Q: What is the starting design, and how does it sit?
The target, a DUF4879 domain-containing protein from Clostridia: MTVGSVSFAAPAAPLTDVMVYAVGSEQYGQYEYLDYDQIRTVEDHGGDPFYIVTADYGYSRQSSRIAKLNGIKLDYIGTEDIDTNGDSIVDVFLHYWDASGQTGGEFTYQATSENAPWNTYSDSIIIR
The antibody Fv, numbered sequentially along each chain: VH: EVQLEQSGAELMKPGASVKISCKATGYSSKLDPLEWIKQRPGHSLEWIGEIHAVLDLTYYNEKVKGKVTFTADASSNTAYMQLSSLTSEDSAVYYCARAFLGFDYWGQGTTLTVSS VL: DIELTQSPATLSVTPGDSVSLSCRASQSVEKMLHWYQQKSHESPRLLIKYTSRSSSGIPSRFSGSGSGTDFTLSINSVETEDFGVYFCQQSKSGQKTFGGGTKLDIK

A model of the two together, with the target as the first chain:
């Protein structure tokens, strides 16, 4: 058996949660990292740059990832793959969303699991 | 403005350990995350790892596992990188850098020379 | 690890020339690619973030483009202060990597 013929991938881990992970902007000058249960930012944010980072715990369908600020969809920049426990298996996906040129407001994010049971998870934050 | 001030040059013997510091000062002085980068003379930049001092998380380049340890003192806004079991391959300039939409602020570098 | 290959290794130009520096990734990094400038005896300086977004204070003659595996840093009308080494860096993986660099030299 070659290495290639043993490459049948196990199904990707289902999405089990999402969160708003961090907010960074010109006004604050760095990222503000958010607690899991946080409902609003401590710091004021806005300007250019202004980026919001969401975390998926497990695999979500790319087309299901919807990030909005004040009801307006944000452009997707890219995803950073994180191996949180050093086992060489990516288990957290940080998605970067561009809010540059805007000020604070209500941010919402949702994503749907790539695999069964196909649950949708959401999180939100009030950005000051 | 954020500034990253690194400890001074080090001359070390093989087998020793060294600790390099990186202190953040200025308007936004939190070290989260802070990156460490190695550059041997005439060579490219090599990412060593990062520390999230507030989140208490560290990530290391797989190639330096066991060689490098990151620590931080949040009360003084200072991060540390310790290199153990030094060899001549550890001779380089070491940078710390803040990561906010790229590595946007860099320390001045700390030159480490390991010679017998 | 995601390997970044920069070409050419050295590029000799006259001030006023326009140039393009290439960075190729061994696998897709989407737009998670950044460019730095390092002048002799200085720390690196962030030029371009997320493929095409200028860092604060960077002259407009610097621009970036690409996606996936193929990326370009363009310098329109090179100035004498632009000579140095240029590095690309990916943040798609938690295992971040830099390219080997392109030295921009005076002809």
């Amino acid at each position: 058996m070659t290495v290639g013929s043993v490459s049948f991938a196990a199904p990707a881990a289902p999405l089990t949660d999402v969160m708003v992970y961090a907010v960074g902007s010109e006004q604050y000058g760095q990222y503000e990292y958010l607690d899991y249960d946080q409902i609003r930012t401590v710091e004021d944010h806005g300007g250019d740059p202004f980026y919001i980072v969401t975390a998926d715990y497990g695999y979500s369908r790319q087309s299901s990832r919807i990030a909005k600020l004040n009801g307006i969809k944000l452009d997707y920049i890219g995803t950073e793959d994180i191996d949180t426990n050093g086992d060489s298996i990516v288990d957290v996906f940080l998605h970067y969303w561009d809010a540059s040129g805007q000020t604070g407001g209500e941010f919402t994010y949702q994503a749907t699991s790539e695999n069964a049971p196909w649950n949708t998870y959401s999180d939100s934050i009030i950005i000051r | 403005e954020v500034q990253l001030e690194q400890s001074g040059a080090e001359l070390m013997k093989p087998g020793a350990s060294v600790k390099i510091s990186c202190k953040a000062t200025g308007y936004s002085s939190k070290l989260d995350p802070l990156e460490w980068i190695k550059q041997r003379p005439g060579h490219s930049l090599e990412w060593i790892g990062e520390i999230h001092a507030v989140l208490d998380l560290t990530y290391y380049n797989e190639k330096v596992k066991g060689k490098v340890t990151f620590t931080a003192d949040a009360s003084s806004n200072t991060a540390y990188m310790q290199l153990s079991s030094l060899t001549s391959e550890d001779s380089a300039v070491y940078y710390c850098a803040r990561a906010f939409l790229g590595f946007d602020y860099w320390g001045q570098g700390t030159t480490l020379t390991v010679s017998s | 690890d995601i390997e970044l290959t920069q070409s050419p290794a050295t590029l000799s130009v006259t001030p006023g020339d326009s140039v393009s520096l290439s960075c190729r990734a061994s696998q897709s990094v989407e737009k998670m690619l950044h460019w730095y400038q390092q002048k002799s005896h200085e720390s690196p300086r962030l030029l371009i973030k997320y493929t095409s977004r200028s860092s604060s204070g960077i002259p407009s003659r610097f621009s970036g483009s690409g996606s996936g595996t193929d990326f370009t840093l363009s310098i329109n009308s090179v100035e004498t202060e632009d000579f140095g080494v240029y590095f690309c860096q990916q943040s798609k993986s938690g295992q971040k990597t830099f390219g080997g660099g392109t030295k921009l030299d005076i002809k």

A: Every structure and outcome here is computed, and no binding has been measured. The heavy chain lies against target Gly24 to Tyr33 and reaches target Pro49 and Tyr51. The light chain covers target Tyr76 to Asp81, forming salt bridges with target Glu80, Asp81 and Asp98. Each round is compared with the parent, the best design so far.

Q: What does histidine in place of heavy Tyr27, which grazes target Tyr28, do?

A: The swap is predicted to be tolerated, without gain, so the parent stays. The histidine finds no lasting contact, but there was probably little to lose.

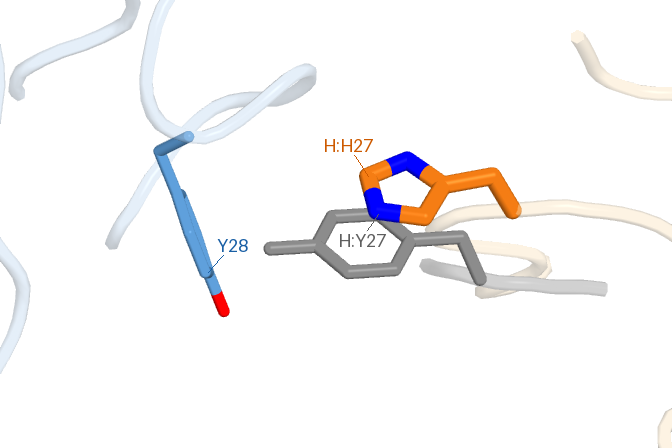
Histidine in place of heavy Tyr27 near target Tyr28, with the old side chain gray, the new orange and target residues blue. These views use one predicted model apiece and draw its polar contacts as dashes; the text counts only contacts that most of the models share.

Q: Light Lys92 hydrogen-bonds to the backbones of target Thr79 and Asp81 and forms a salt bridge with the latter. What about tyrosine there?

A: It is predicted to be severely damaging and is dropped. Tyrosine only brushes target Thr79 to Asp81, and losing all three polar links is the likely cause.

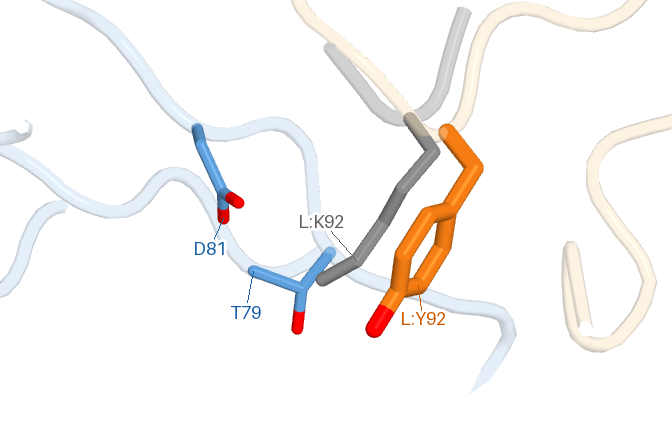
Tyrosine in place of light Lys92, with target Thr79 and Asp81.

Q: And phenylalanine in place of heavy Leu101, which rests against target Tyr31, Pro49 and Tyr51?

A: This design is predicted to bind better and becomes the parent. The ring keeps those contacts and adds target Gly24, probably filling this aromatic patch more fully.

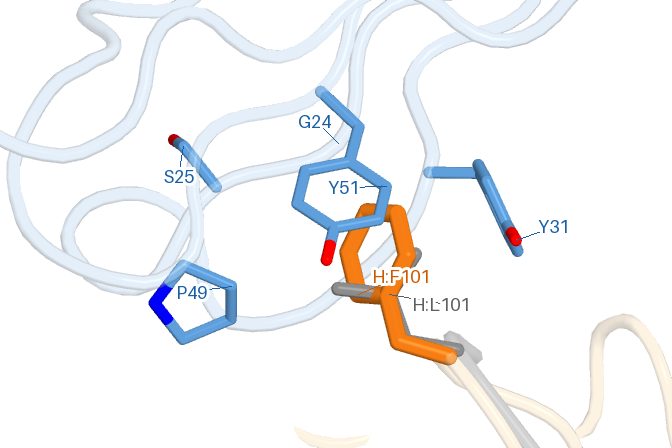
Phenylalanine in place of heavy Leu101, with target Gly24, Tyr31, Pro49 and Tyr51.

Q: Light Tyr50 lies against target Tyr51 and Ile77. How does glutamine fare there?

A: It is predicted to impair binding greatly and is discarded. Only the contact with target Tyr51 survives, suggesting that a polar amide covers this hydrophobic surface poorly.

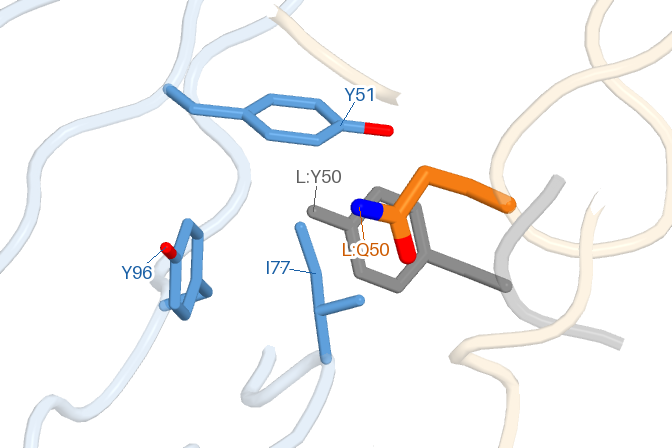
Glutamine in place of light Tyr50, with target Tyr51, Ile77 and Tyr96.

Q: What about phenylalanine in place of that same tyrosine?

A: The swap is predicted to be advantageous and carries forward. The ring touches target Tyr51, Ile77 and Tyr96, while heavy Phe101 gains contact with target Tyr96 and a backbone hydrogen bond to target Tyr31. Removing the hydroxyl may let the rings settle more snugly.

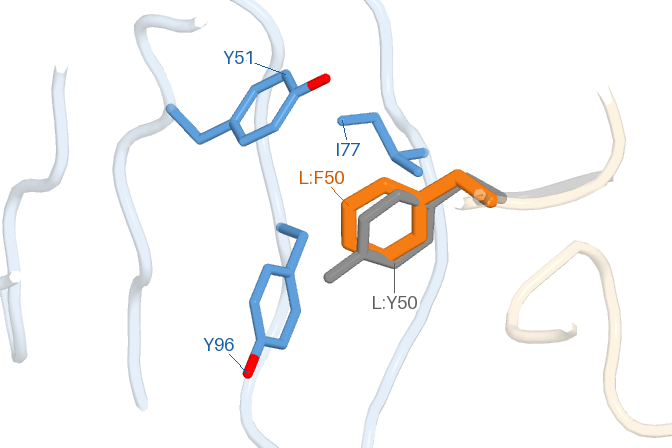
Phenylalanine in place of light Tyr50, with target Tyr51, Ile77 and Tyr96.

Q: What happens with glycine in place of light Ser93, which skims target Asp81?

A: Predicted binding is essentially unchanged, and the parent stands. Glycine skims the same residue, so the serine side chain probably adds little.

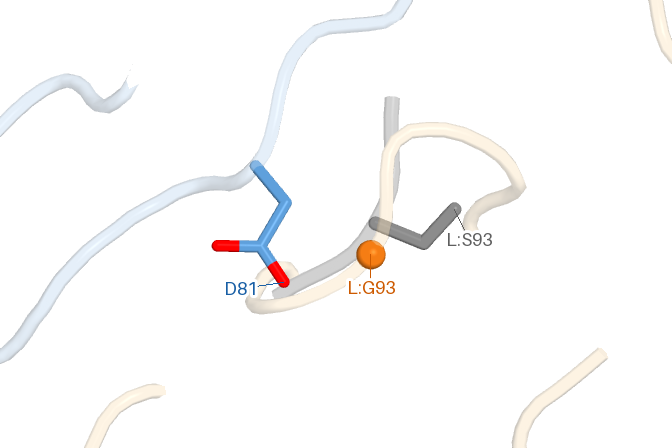
Glycine in place of light Ser93, beside target Asp81.

Q: The next round puts proline in place of heavy Ser29, lysine in place of heavy Arg98 and tyrosine in place of light Phe50. The serine hydrogen-bonds to target Gln30 and the arginine to the target Gly29 backbone, while the ring touches target Tyr51, Ile77 and Tyr96. The result?

A: The trio is predicted to bind worse and is set aside. Proline makes no stable contact, lysine bonds to target Gln30 instead, and tyrosine loses target Tyr96. That reversal undoes an earlier gain, but the blame cannot be apportioned.

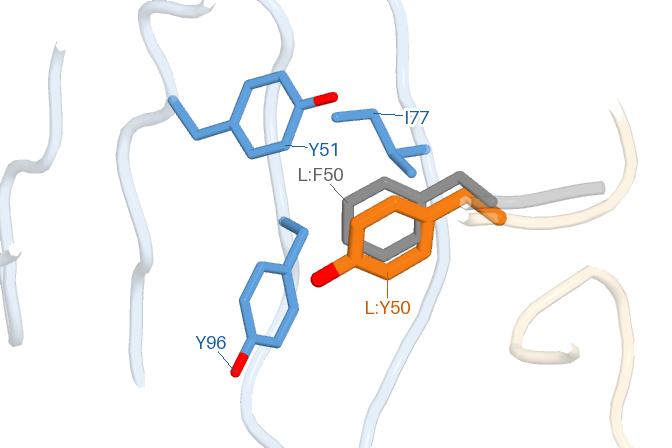
Tyrosine in place of light Phe50, with target Tyr51, Ile77 and Tyr96.

Q: What about asparagine in place of light Lys92, with its links to target Thr79 and Asp81?

A: It is predicted to impair binding, so lysine stays. Asparagine keeps the bond to the target Thr79 backbone but loses target Asp81, perhaps because it is short and uncharged.

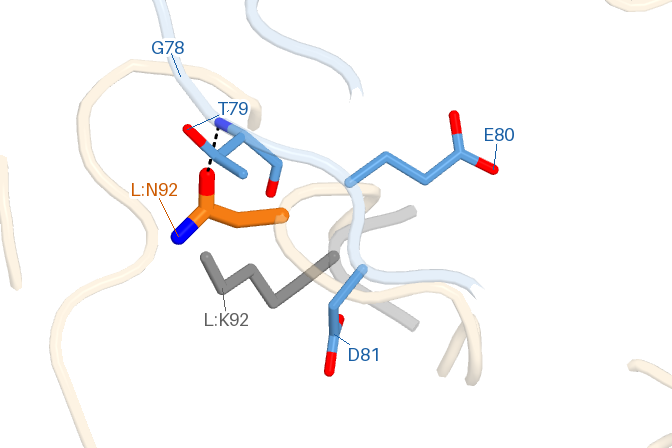
Asparagine in place of light Lys92, with target Gly78 to Asp81.

Q: Now come aspartate in place of heavy Ser28, methionine in place of heavy Ser29 and leucine in place of heavy His52. The first serine has no regular partner, the second bonds to target Gln30, and the histidine grazes target Tyr33. What follows?

A: Together they are predicted to improve binding, giving a new parent. Methionine loses the bond, but the aspartate's backbone bonds to target Gln30, and leucine settles against target Tyr33. Heavy Tyr27, Leu31 and Asp32 also engage target Gln30. A better-seated loop may explain the gain, though no swap is isolated.

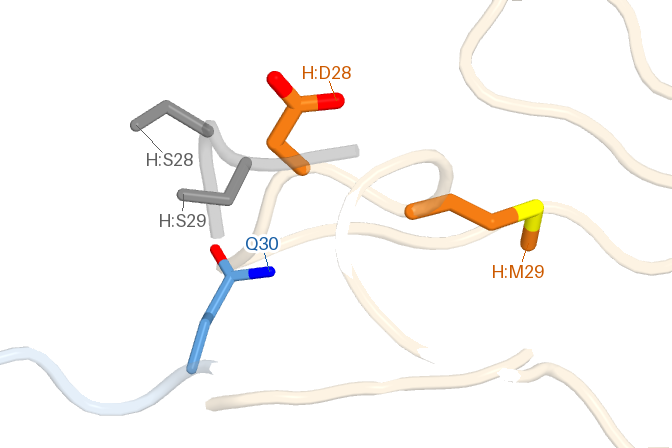
Aspartate and methionine in place of heavy Ser28 and Ser29 near target Gln30, with the old binder laid onto the new pose.

Q: What of tyrosine in place of heavy Leu31, tryptophan in place of light Phe50 and valine in place of light Arg53? The leucine touches target Gln30, and the ring target Tyr51, Ile77 and Tyr96. The arginine meets target Tyr51 and pairs with target Asp98.

A: The combination is predicted to be damaging and is not kept. Tryptophan retains the ring's partners, but tyrosine and valine make only glancing contacts. The lost salt bridge and looser hold on target Gln30 could both contribute.

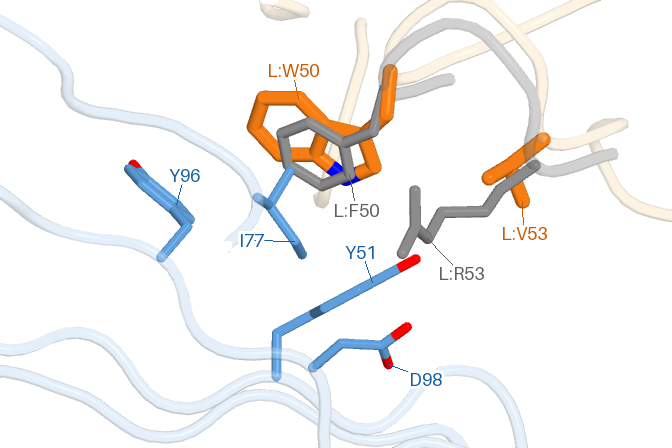
Tryptophan and valine in place of light Phe50 and Arg53, with target Tyr51, Ile77, Tyr96 and Asp98.

Q: And methionine in place of heavy Arg98, which bonds to the target Gly29 backbone?

A: This variant is predicted to bind worse, so arginine remains. Methionine cannot donate that bond, and heavy Asp28 and Asp32 lose theirs to target Gln30. The arginine may help steady this whole region.

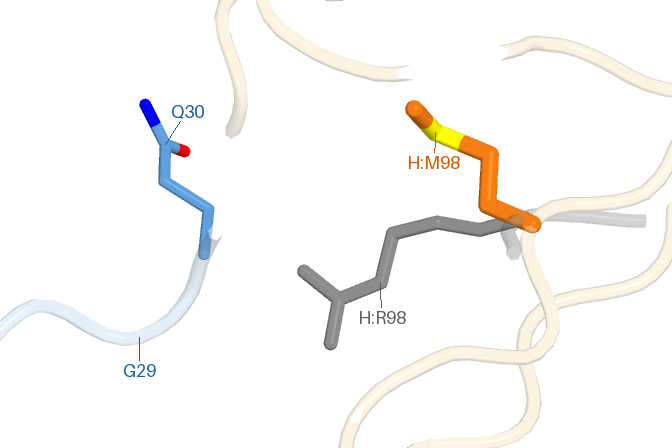
Methionine in place of heavy Arg98, with target Gly29 and Gln30.

Q: Take phenylalanine in place of heavy Asp32, proline in place of heavy Phe100 and proline in place of light Lys96. The aspartate bonds to target Gln30 and Tyr31, the ring covers target Gly24, Ser25 and Gly29 to Tyr31, and the lysine pairs with target Glu80. What happens?

A: The set is predicted to bind far worse and is dropped. The complex has no reliable placement, so new contacts cannot be described. Removing three sets of interactions at once may be too much, but their shares are unknown.

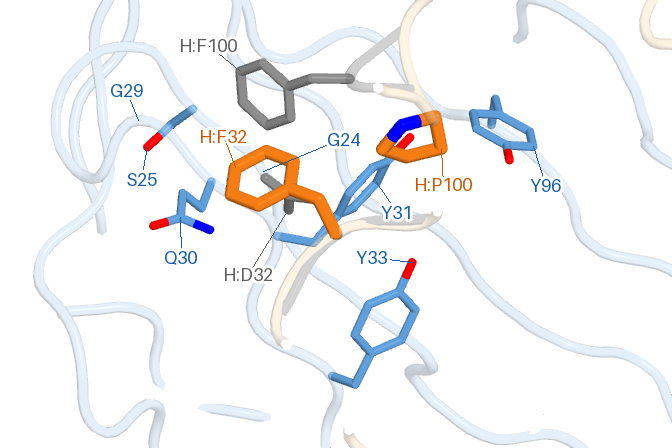
Phenylalanine and proline in place of heavy Asp32 and Phe100, laid onto the parent's pose near target Gly24, Ser25, Gly29 to Tyr31 and Tyr33.

Q: How does arginine in place of light Lys92 fare against target Thr79 and Asp81?

A: It is predicted to be tolerated, with no advantage, so the parent holds. Arginine preserves both hydrogen bonds and the salt bridge, probably because it is also long and positive.

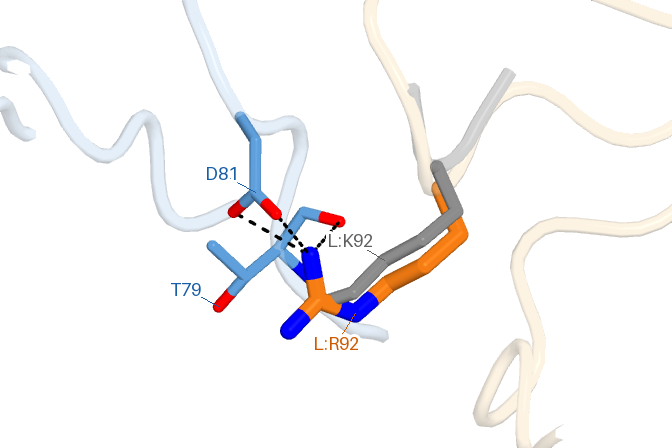
Arginine in place of light Lys92, with target Thr79 and Asp81.

Q: And methionine in place of heavy Leu55, which leans on target Tyr33?

A: Predicted binding stays level, and leucine is retained. Methionine keeps target Tyr33 and adds target Tyr21, so either hydrophobic side chain seems to serve.

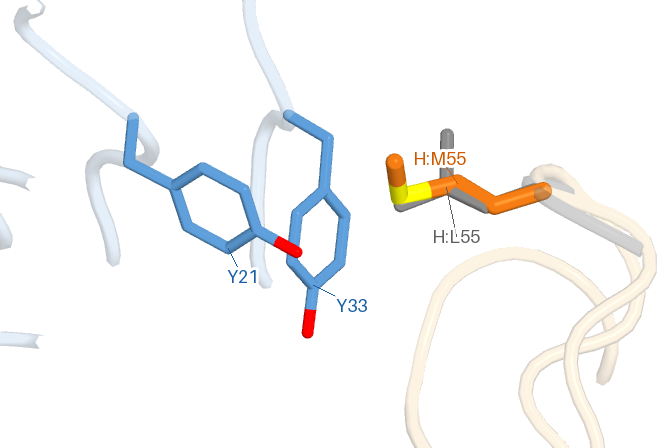
Methionine in place of heavy Leu55, with target Tyr21 and Tyr33.

Q: Consider valine in place of heavy Ala99, lysine in place of light Arg53 and glycine in place of light Ser91. The alanine grazes target Tyr31 and the serine target Glu80, while the arginine meets target Tyr51 and Asp98. What changes?

A: The group is predicted to be neutral and is not adopted. Valine and glycine remain marginal. Lysine loses target Tyr51 but keeps the salt bridge to target Asp98, which may matter more.

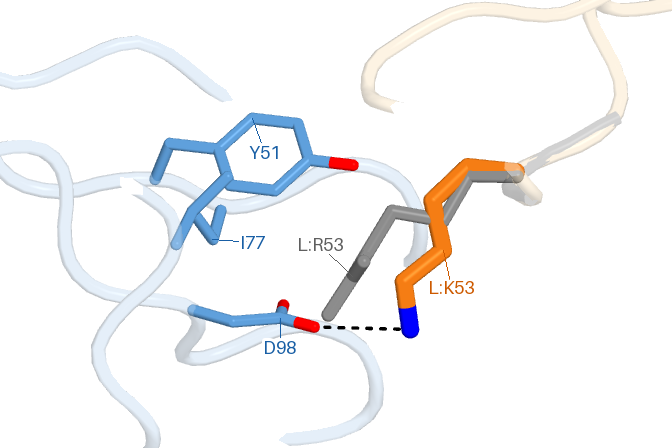
Lysine in place of light Arg53, with target Tyr51, Ile77 and Asp98.

Q: What about tryptophan in place of light Glu30, methionine in place of light Lys49 and histidine in place of light Lys92? The glutamate bonds to target Tyr76 and the Thr79 backbone. Light Lys49 brushes target Pro49 and Tyr51, and light Lys92 holds target Thr79 and Asp81.

A: These are predicted to be tolerated, leaving the parent in place. Tryptophan loses the bonds but still lies against target Tyr76 and Gly78, and methionine meets target Pro49. Histidine keeps the backbone links and hydrogen-bonds to target Asp81, possibly standing in for the salt bridge. Gains and losses may cancel.

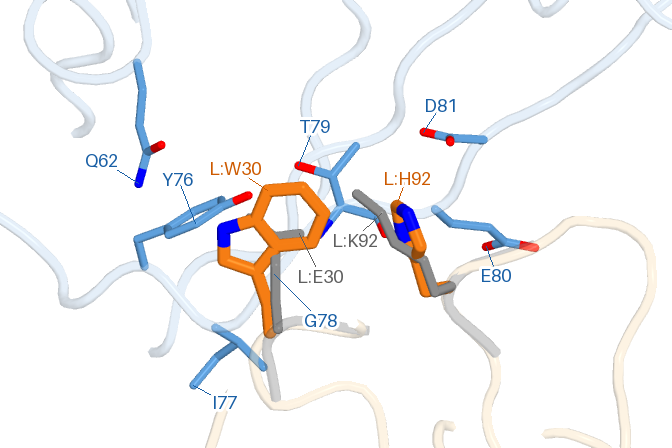
Tryptophan and histidine in place of light Glu30 and Lys92, with target Gln62 and Tyr76 to Asp81.

Q: Which design is best overall?

A: The one carrying heavy Asp28, Met29, Leu52 and Phe101 with light Phe50. It is predicted to bind far better than the start, with a confidently modelled interface.
Its sequence: VH: EVQLEQSGAELMKPGASVKISCKATGYDMKLDPLEWIKQRPGHSLEWIGEILAVLDLTYYNEKVKGKVTFTADASSNTAYMQLSSLTSEDSAVYYCARAFFGFDYWGQGTTLTVSS VL: DIELTQSPATLSVTPGDSVSLSCRASQSVEKMLHWYQQKSHESPRLLIKFTSRSSSGIPSRFSGSGSGTDFTLSINSVETEDFGVYFCQQSKSGQKTFGGGTKLDIK

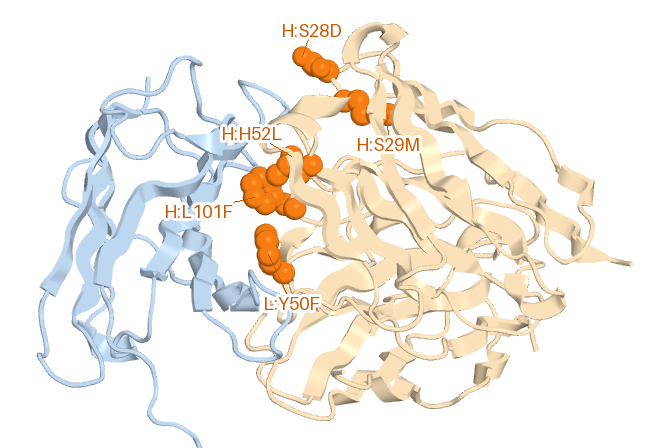
The final complex, with the target pale blue, the binder pale orange and changed side chains as orange spheres.

Q: What does this target want from a binder?

A: The predictions favor phenylalanine at heavy 101 and light 50, against the hydrophobic surface of target Tyr31, Tyr51, Ile77 and Tyr96. They favor lysine or arginine at light 92 for target Thr79 and Asp81, and arginine at heavy 98 for the target Gly29 backbone.

Evidence from grouped swaps, which is less certain, supports a positive light 53 for target Asp98, leucine at heavy 52 for target Tyr33, and heavy Asp28 and Leu31 around target Gln30. Heavy Asp32, heavy Phe100 and light Lys96 look worth keeping, though none is changed alone.

The predictions disfavor glutamine at light 50, tyrosine or asparagine at light 92, and methionine at heavy 98. An extra contact, like that of heavy Met55, need not bring a predicted gain.